The target is an archease domain-containing protein from an Acidobacteriota bacterium.

Target sequence: MFEIIDHIADVRLRVRASSLQELFADAMRGMFAVMHAQPGETRVEHSVVVHEAADTTSLLVDFLNEVLHRAHVAHEMFDAAHFTRLDATSCEATLSGFASATFDEDVKAVTYHEAEVHKTGDEWTTMLVFDI

Starting design, a nanobody numbered sequentially along the chain: QVQLQESGGGLVQPGGSLRLSCAASGSFDSIFSMGWYRQAPGKQREQVATIWIRRTEIYADSVKGRFTISRDNAKNTVYLQMNSLKPEDTAVYYCNALILDKGGEFELSWGQGTQVTVSS

Co-folded model of the target and the binder:
Amino acid sequence: MFEIIDHIADVRLRVRASSLQELFADAMRGMFAVMHAQPGETRVEHSVVVHEAADTTSLLVDFLNEVLHRAHVAHEMFDAAHFTRLDATSCEATLSGFASATFDEDVKAVTYHEAEVHKTGDEWTTMLVFDI
Amino acid sequence: QVQLQESGGGLVQPGGSLRLSCAASGSFDSIFSMGWYRQAPGKQREQVATIWIRRTEIYADSVKGRFTISRDNAKNTVYLQMNSLKPEDTAVYYCNALILDKGGEFELSWGQGTQVTVSS
Repeated sequence: MFEIIDHIADVRLRVRASSLQELFADAMRGMFAVMHAQPGETRVEHSVVVHEAADTTSLLVDFLNEVLHRAHVAHEMFDAAHFTRLDATSCEATLSGFASATFDEDVKAVTYHEAEVHKTGDEWTTMLVFDI
Repeated sequence: QVQLQESGGGLVQPGGSLRLSCAASGSFDSIFSMGWYRQAPGKQREQVATIWIRRTEIYADSVKGRFTISRDNAKNTVYLQMNSLKPEDTAVYYCNALILDKGGEFELSWGQGTQVTVSS
């Protein structure tokens, strides 16, 4: 007997921050929160470089997908990002976090669909859609 | 339109205790997680403890056995009991929450922070 599970769920996350750097860091924290990430005991660092994104929204999605890939491959989660470069289409960051992480929810991807980064006055906002 | 209000910070001697509180208010459906981060001068903001709606508790290694997170769902409030405080625990402590709004969207929200200073 086979049970066919044909369910794809989207999770939508809204983030507000006072800087673009904090917007990216909080989006990363929000992604791990959605995953119900649980850290191991050991702290780790991991470098992320993203080049040639089409725009700032695409840069954020590309950044988060790189972080997500690392989380799945290495079983790591991250709670801080220090940006040595962040402009409209590229970034360089050192992530700090924990090894031996487990995740109760599987985020498969961060989608470009409906993602939007906005700046209104001094506030940065974004909507993100995670493929579960 | 969720607001997080922290309280309970202050000055304490090494070995002492403090209890932090963070209350969520505003319009929302439910709170999936609440937690505490801290930031010392010149350092990155780091996770301290998080508690989930299913009551799973997560702690950073540096605070395990000394700090306890707890949640009062009726008050939408999280507490951080901090015992055996050390000078290296000195930081601004921030509450955060993963909130499901009434429109079915998640929001990650932060408080304004409360100062904890551990010195003799």

Every structure and every binding effect described here was computed by a model; none of it was measured in an experiment.

## Design 1: positions 58, 103 and 107

Flag on I to S at position 58 (CDR2), G to D at position 103 and E to N at position 107 (both CDR3): possible affinity gain over the starting design, by prediction. I58 had rested on the target's Q38 and P39, and S58 kept only P39. E107 had formed salt bridges with the target's R14 and R16, while N107 only came near them. Position 103 had no steady contact either way. The contacts don't explain the gain, and the three substitutions can't be separated. All three were carried forward.

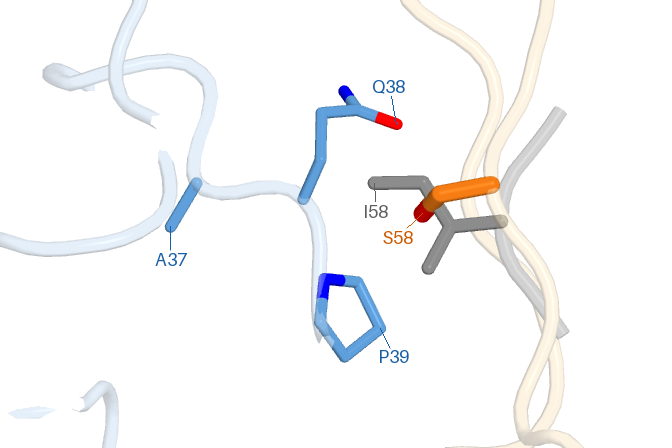
Close-up of I to S at position 58 near the target's A37, Q38 and P39, with the old side chain in gray, the new one in orange and the target's residues in blue. These views use one predicted model apiece and draw its polar contacts as dashes; the description keeps to bonds found in a majority of the models.

## Design 2: position 52

With W to T at position 52 (CDR2) introduced, the predicted affinity of the binder for the target rose against the best design so far. W52 had lain against the target's H36, with a side-chain H-bond to the backbone of A33. T52 kept neither and only came close to Q38. Since contacts were lost, the likeliest reading is that a small, polar side chain suited this spot better than a bulky aromatic one. T52 was carried forward.

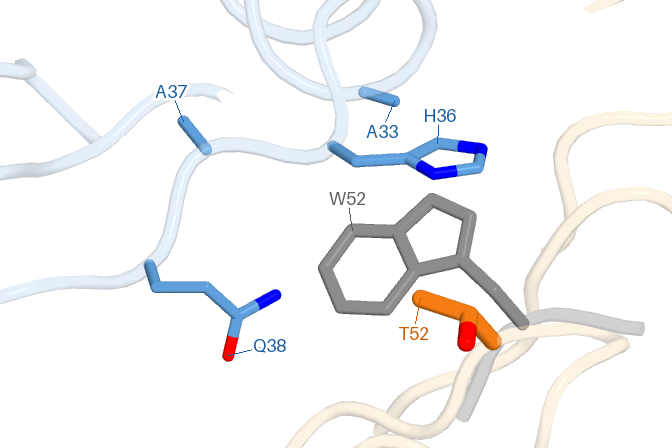
Close-up of W to T at position 52, with the target's A33, H36, A37 and Q38.

## Design 3: position 52

According to the prediction, T to L at position 52 made the binder much worse at holding the target than the best design so far. L52 did gain contact with the target's H36, but the binder's Y37 lost its contact with the target's R29. Perhaps a larger, greasy side chain was unwelcome here, which would also fit the result for W52. T52 stayed.

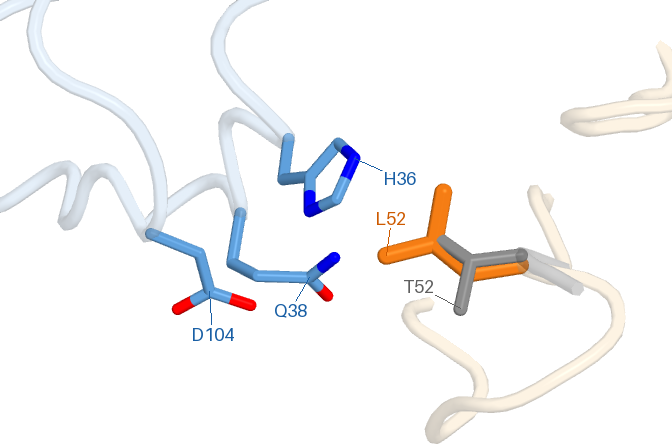
Close-up of T to L at position 52, with the target's H36, Q38 and D104.

## Design 4: position 29

Flag on D to N at position 29 (CDR1): possible no-op for affinity, with the prediction about level with the best design so far. Neither D29 nor N29 had a steady contact with the target, so removing the charge probably had little to act on. T52 settled against the target's H36, with no clear benefit. D29 stayed.

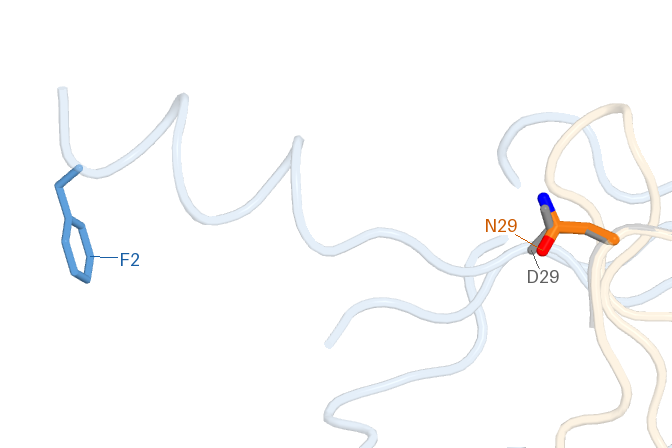
Close-up of D to N at position 29, with the target's F2.

## Design 5: positions 29, 54 and 108

With D to A at position 29, R to Y at position 54 (CDR2) and L to S at position 108 (CDR3) introduced, the predicted affinity fell far below that of the best design so far. The model gave no dependable placement of this variant on the target, so there are no new contacts to read. Beforehand, D29 and R54 had no steady contact, while L108 paired backbone to backbone with the target's R14 and lay against D26. Losing leucine's greasy bulk may have hurt, but the trio can't be split. None was kept.

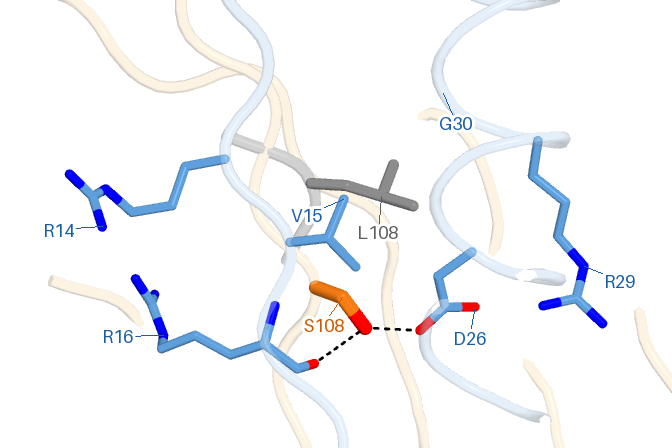
Close-up of L to S at position 108, with the target's R14, V15, R16, D26, R29 and G30.

## Design 6: position 98

According to the prediction, L to F at position 98 (CDR3) made the binder much worse at holding the target than the best design so far. L98 had sat against the target's A33 and V34. With F98 the model found no reliable binding position. Phenylalanine is also hydrophobic, so its larger, rigid ring may simply have been a poor fit. L98 stayed.

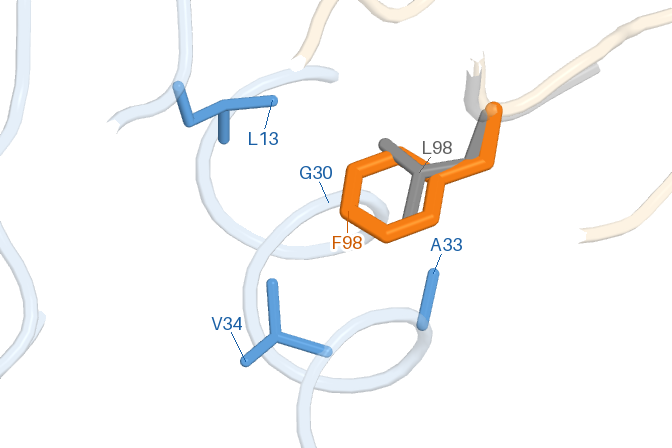
Close-up of L to F at position 98, with the target's L13, G30, A33 and V34.

## Design 7: position 32

Flag on F to Y at position 32 (CDR1): possible affinity gain over the best design so far, by prediction. F32 had rested on the target's H36. Y32 did the same and added an H-bond to that histidine, while T52 also came to lie against it. The likely reason is that tyrosine kept the aromatic ring and brought a hydroxyl to a polar neighbor. Y32 was carried forward.

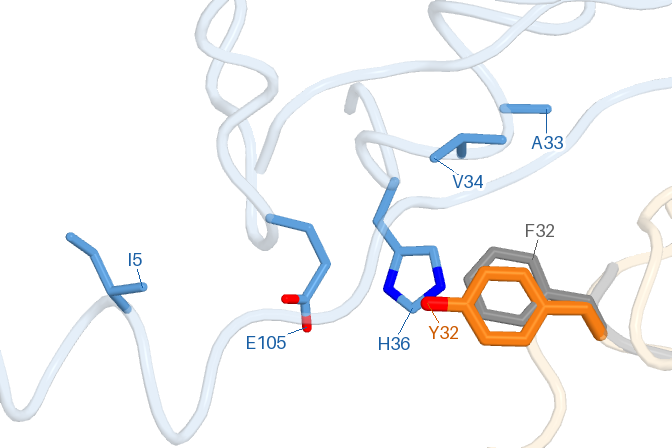
Close-up of F to Y at position 32, with the target's I5, A33, V34, H36 and E105.

## Design 8: position 100

With L to I at position 100 (CDR3) introduced, the predicted affinity of the binder for the target rose against the best design so far. Neither side chain touched the target steadily. The new contacts were elsewhere: Y32 rested on the target's V34 and made a side-chain H-bond to its backbone, and the binder's A60 met the target's F98. Any benefit was probably indirect, and the contacts don't show how it arose. I100 was carried forward.

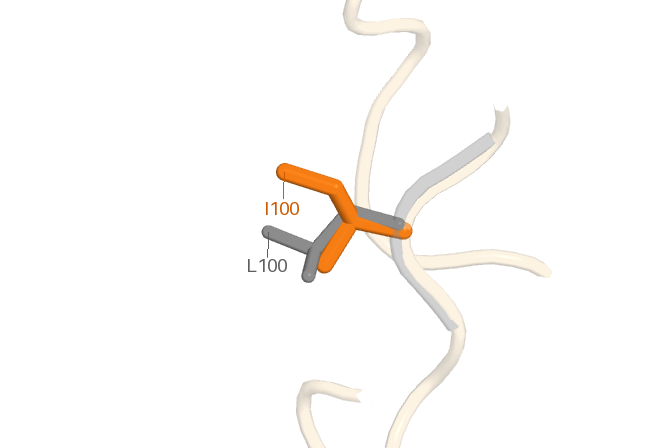
Close-up of L to I at position 100, where no target residue is close enough to be drawn.

## Design 9: positions 32, 98 and 106

According to the prediction, Y to D at position 32, L to W at position 98 and F to K at position 106 (CDR3) made the binder much worse at holding the target than the best design so far. No trustworthy placement came out. Y32 had been engaged with the target's V34 and H36, L98 with A33 and V34, and F106 with V11, L13 and V34. Putting charge at two of these largely hydrophobic contacts was probably costly, though no single substitution can be blamed. None was kept.

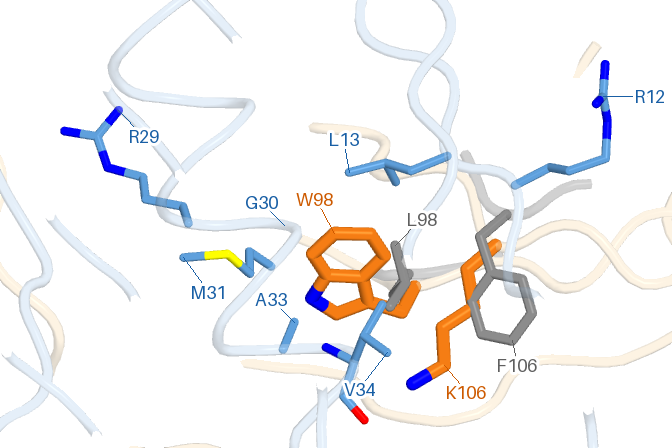
Close-up of L to W at position 98 and F to K at position 106, laid onto the earlier design's pose, with the target's R12, L13, R29, G30, M31, A33 and V34.

## Design 10: position 106

Flag on F to I at position 106: possible affinity loss against the best design so far, by prediction. I106 kept the backbone pairing with the target's R12 and R14 and the contact with V11 and L13, but lost V34. S58 also let go of the target's P39. In this background, isoleucine's smaller size probably cost some hydrophobic contact. F106 stayed.

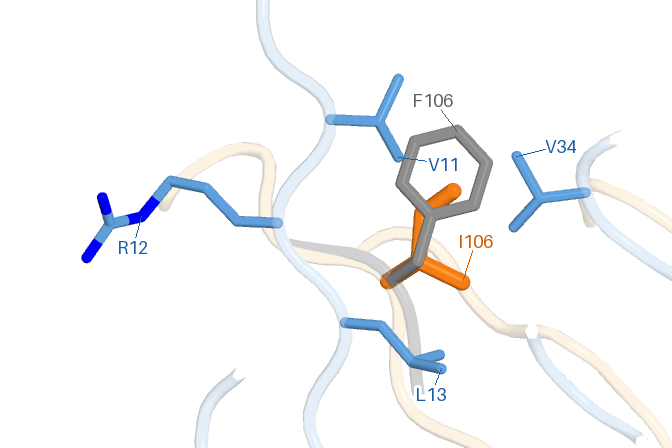
Close-up of F to I at position 106, with the target's V11, R12, L13 and V34.

## Design 11: position 32

With Y to Q at position 32 introduced, the predicted affinity of the binder for the target fell below that of the best design so far. Q32 kept only a marginal approach to the target's H36, losing both H-bonds and the contact with V34. T52 lost H36 as well, while L108 gained R29. Glutamine is polar but has no ring, which probably explains the loss. Y32 stayed.

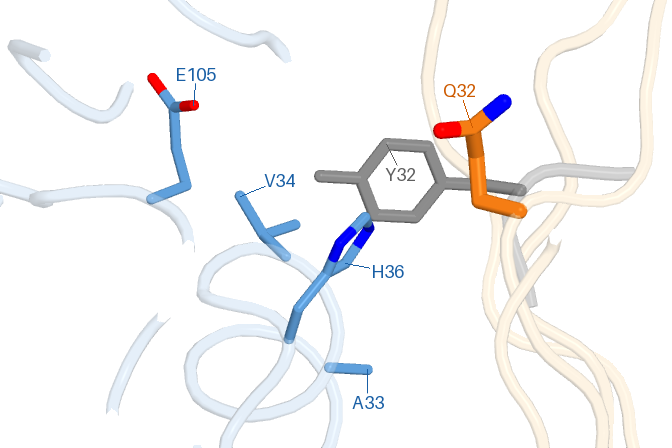
Close-up of Y to Q at position 32, with the target's A33, V34, H36 and E105.

## Design 12: positions 32, 59, 98 and 107

According to the prediction, Y to L at position 32, Y to K at position 59 (CDR2), L to A at position 98 and N to K at position 107 made the binder much worse at holding the target than the best design so far. Again the model settled on no reliable pose. Y59 and N107 had made only marginal contact, whereas Y32 and L98 were well engaged. K107 also brought positive charge near the target's R14 and R16, a plausible handicap, but the four effects can't be untangled. None was kept.

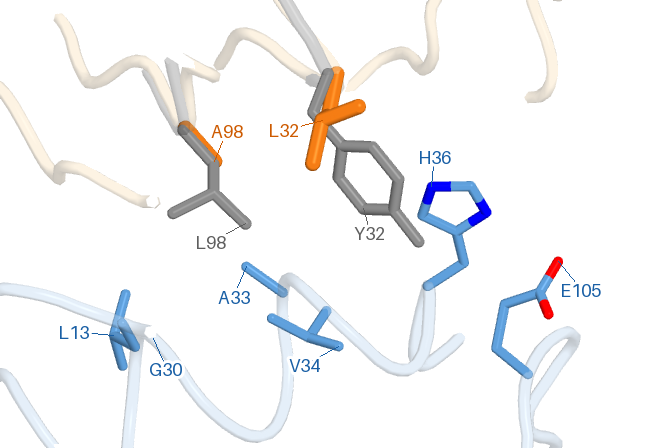
Close-up of Y to L at position 32 and L to A at position 98, laid onto the earlier design's pose, with the target's L13, G30, A33, V34, H36 and E105.

## Design 13: positions 53, 54, 105 and 106

Flag on I to G at position 53, R to G at position 54 (both CDR2), E to V at position 105 and F to I at position 106 (both CDR3): possible affinity gain over the best design so far, by prediction. I53 had touched nothing steadily. R54 lost a salt bridge with the target's D104, and E105 lost its salt bridges with R12 and R14, though V105 still lay against both arginines and M127. I106 again gave up V34. In exchange, the binder's D101 formed a salt bridge with the target's R14, and N107 an H-bond. Those new R14 contacts may have helped. F to I had looked unfavorable alone, so the credit belongs to the set. All four were carried forward.

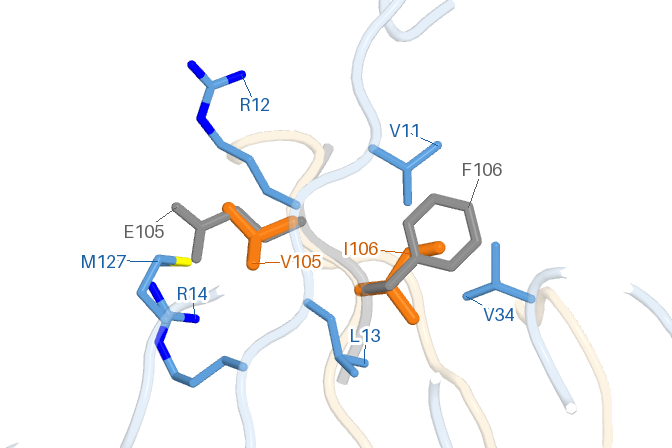
Close-up of E to V at position 105 and F to I at position 106, with the target's V11, R12, L13, R14, V34 and M127.

## Design 14: position 52

With T to L at position 52 introduced into this new background, the predicted affinity fell far below that of the best design so far. Both side chains rested on the target's H36, so the contacts don't explain the size of the drop. Leucine's extra greasy bulk remains a possible reason. T52 stayed.

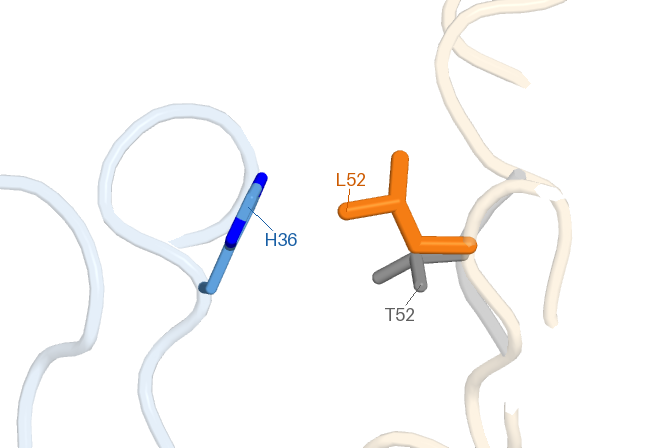
Close-up of T to L at position 52, with the target's H36.

## Design 15: position 108

According to the prediction, L to N at position 108 made the binder much worse at holding the target than the best design so far. N108 kept the backbone pairing with the target's R14 and gained a side-chain H-bond to the backbone of D26. Elsewhere, Q44 lost its H-bond to the target's S96, and N107 lost some contact with R14. Leucine's hydrophobic character probably mattered more than the added H-bond. L108 stayed.

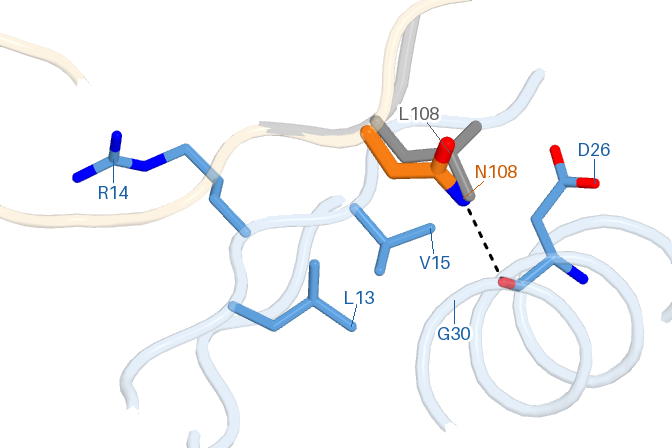
Close-up of L to N at position 108, with the target's L13, R14, V15, D26 and G30.

## Design 16: position 103

Flag on D to V at position 103: possible no-op for affinity, with the prediction about level with the best design so far. Neither side chain had a steady contact with the target, which probably explains why swapping a charge for a greasy group mattered so little. D103 stayed.

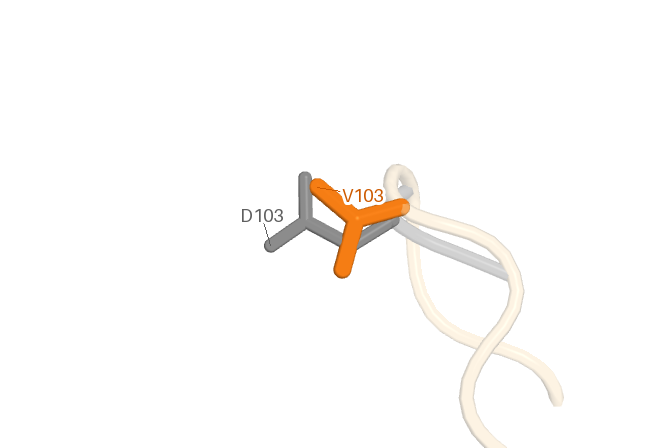
Close-up of D to V at position 103, where no target residue is close enough to be drawn.

## Design 17: positions 98, 104 and 108

With L to G at position 98, G to S at position 104 (CDR3) and L to E at position 108 introduced, the predicted affinity fell far below that of the best design so far, and no dependable pose emerged. L98 had covered the target's A33 and V34, L108 had lain against D26, and G104 had touched nothing steadily. E108 would put a negative charge near the acidic D26, a likely problem, but the shares can't be divided. None was kept.

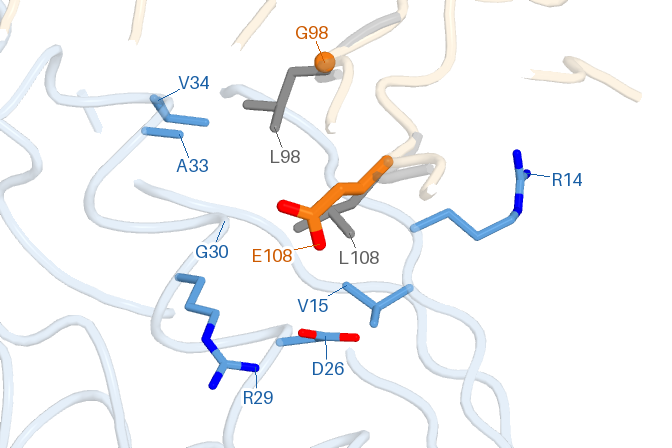
Close-up of L to G at position 98 and L to E at position 108, laid onto the earlier design's pose, with the target's R14, V15, D26, R29, G30, A33 and V34.

## Design 18: position 55

According to the prediction, R to G at position 55 (CDR2) made the binder better at holding the target than the best design so far. Neither residue had a steady contact with the target, and no other contact changed noticeably, so the contacts leave the gain unexplained. G55 was carried forward.

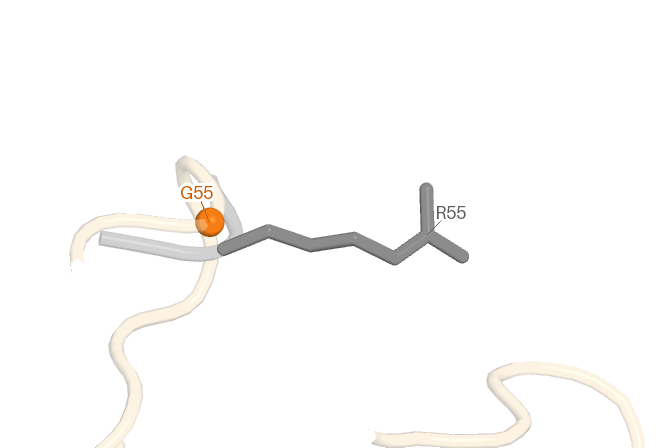
Close-up of R to G at position 55, where no target residue is close enough to be drawn.

## The overall best and what this target wants

The last design was the best overall, with a large predicted improvement over the start.

Final design: QVQLQESGGGLVQPGGSLRLSCAASGSFDSIYSMGWYRQAPGKQREQVATITGGGTESYADSVKGRFTISRDNAKNTVYLQMNSLKPEDTAVYYCNALIIDKDGVINLSWGQGTQVTVSS

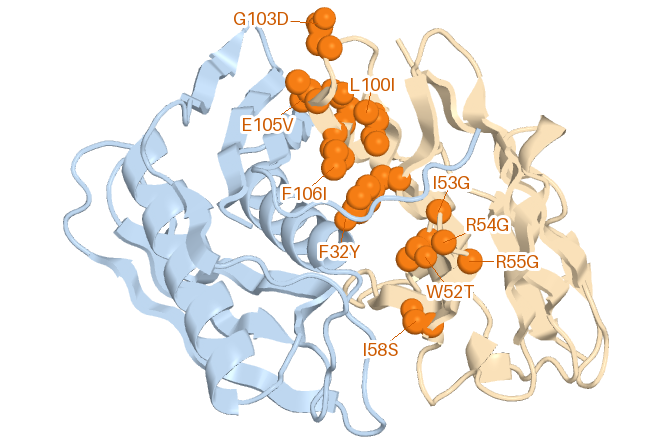
The whole final complex, with the target in pale blue, the binder in pale orange and the side chains that differ from the start as orange spheres.

The predictions favored a mostly hydrophobic CDR3 contact. Position 98 wants leucine against the target's A33 and V34: F alone was much worse, and W, A and G appeared only in failed combinations. Position 108 also wants leucine, beside D26. N alone was much worse, and S and E failed in company.

Position 106 wants a hydrophobic side chain against V11 and L13. F beat I when tested alone, yet I sat in a winning set, so that choice depends on background. V105 and N107 also arrived in winning sets, so their own contributions are unproven. D101 offers a charge partner for R14.

In CDR1, position 32 wants tyrosine, an aromatic ring with a hydroxyl, near V34 and H36; F and Q were both predicted weaker. In CDR2, position 52 wants threonine: W was weaker, and L was much worse in two backgrounds.

Glycine at position 55 was favored alone, and at 53 and 54 only as part of a set. Positions 29 and 103 tolerated the single changes tried. What to avoid is bulk or greasiness at 52, and polar or charged replacements for the leucine at 108.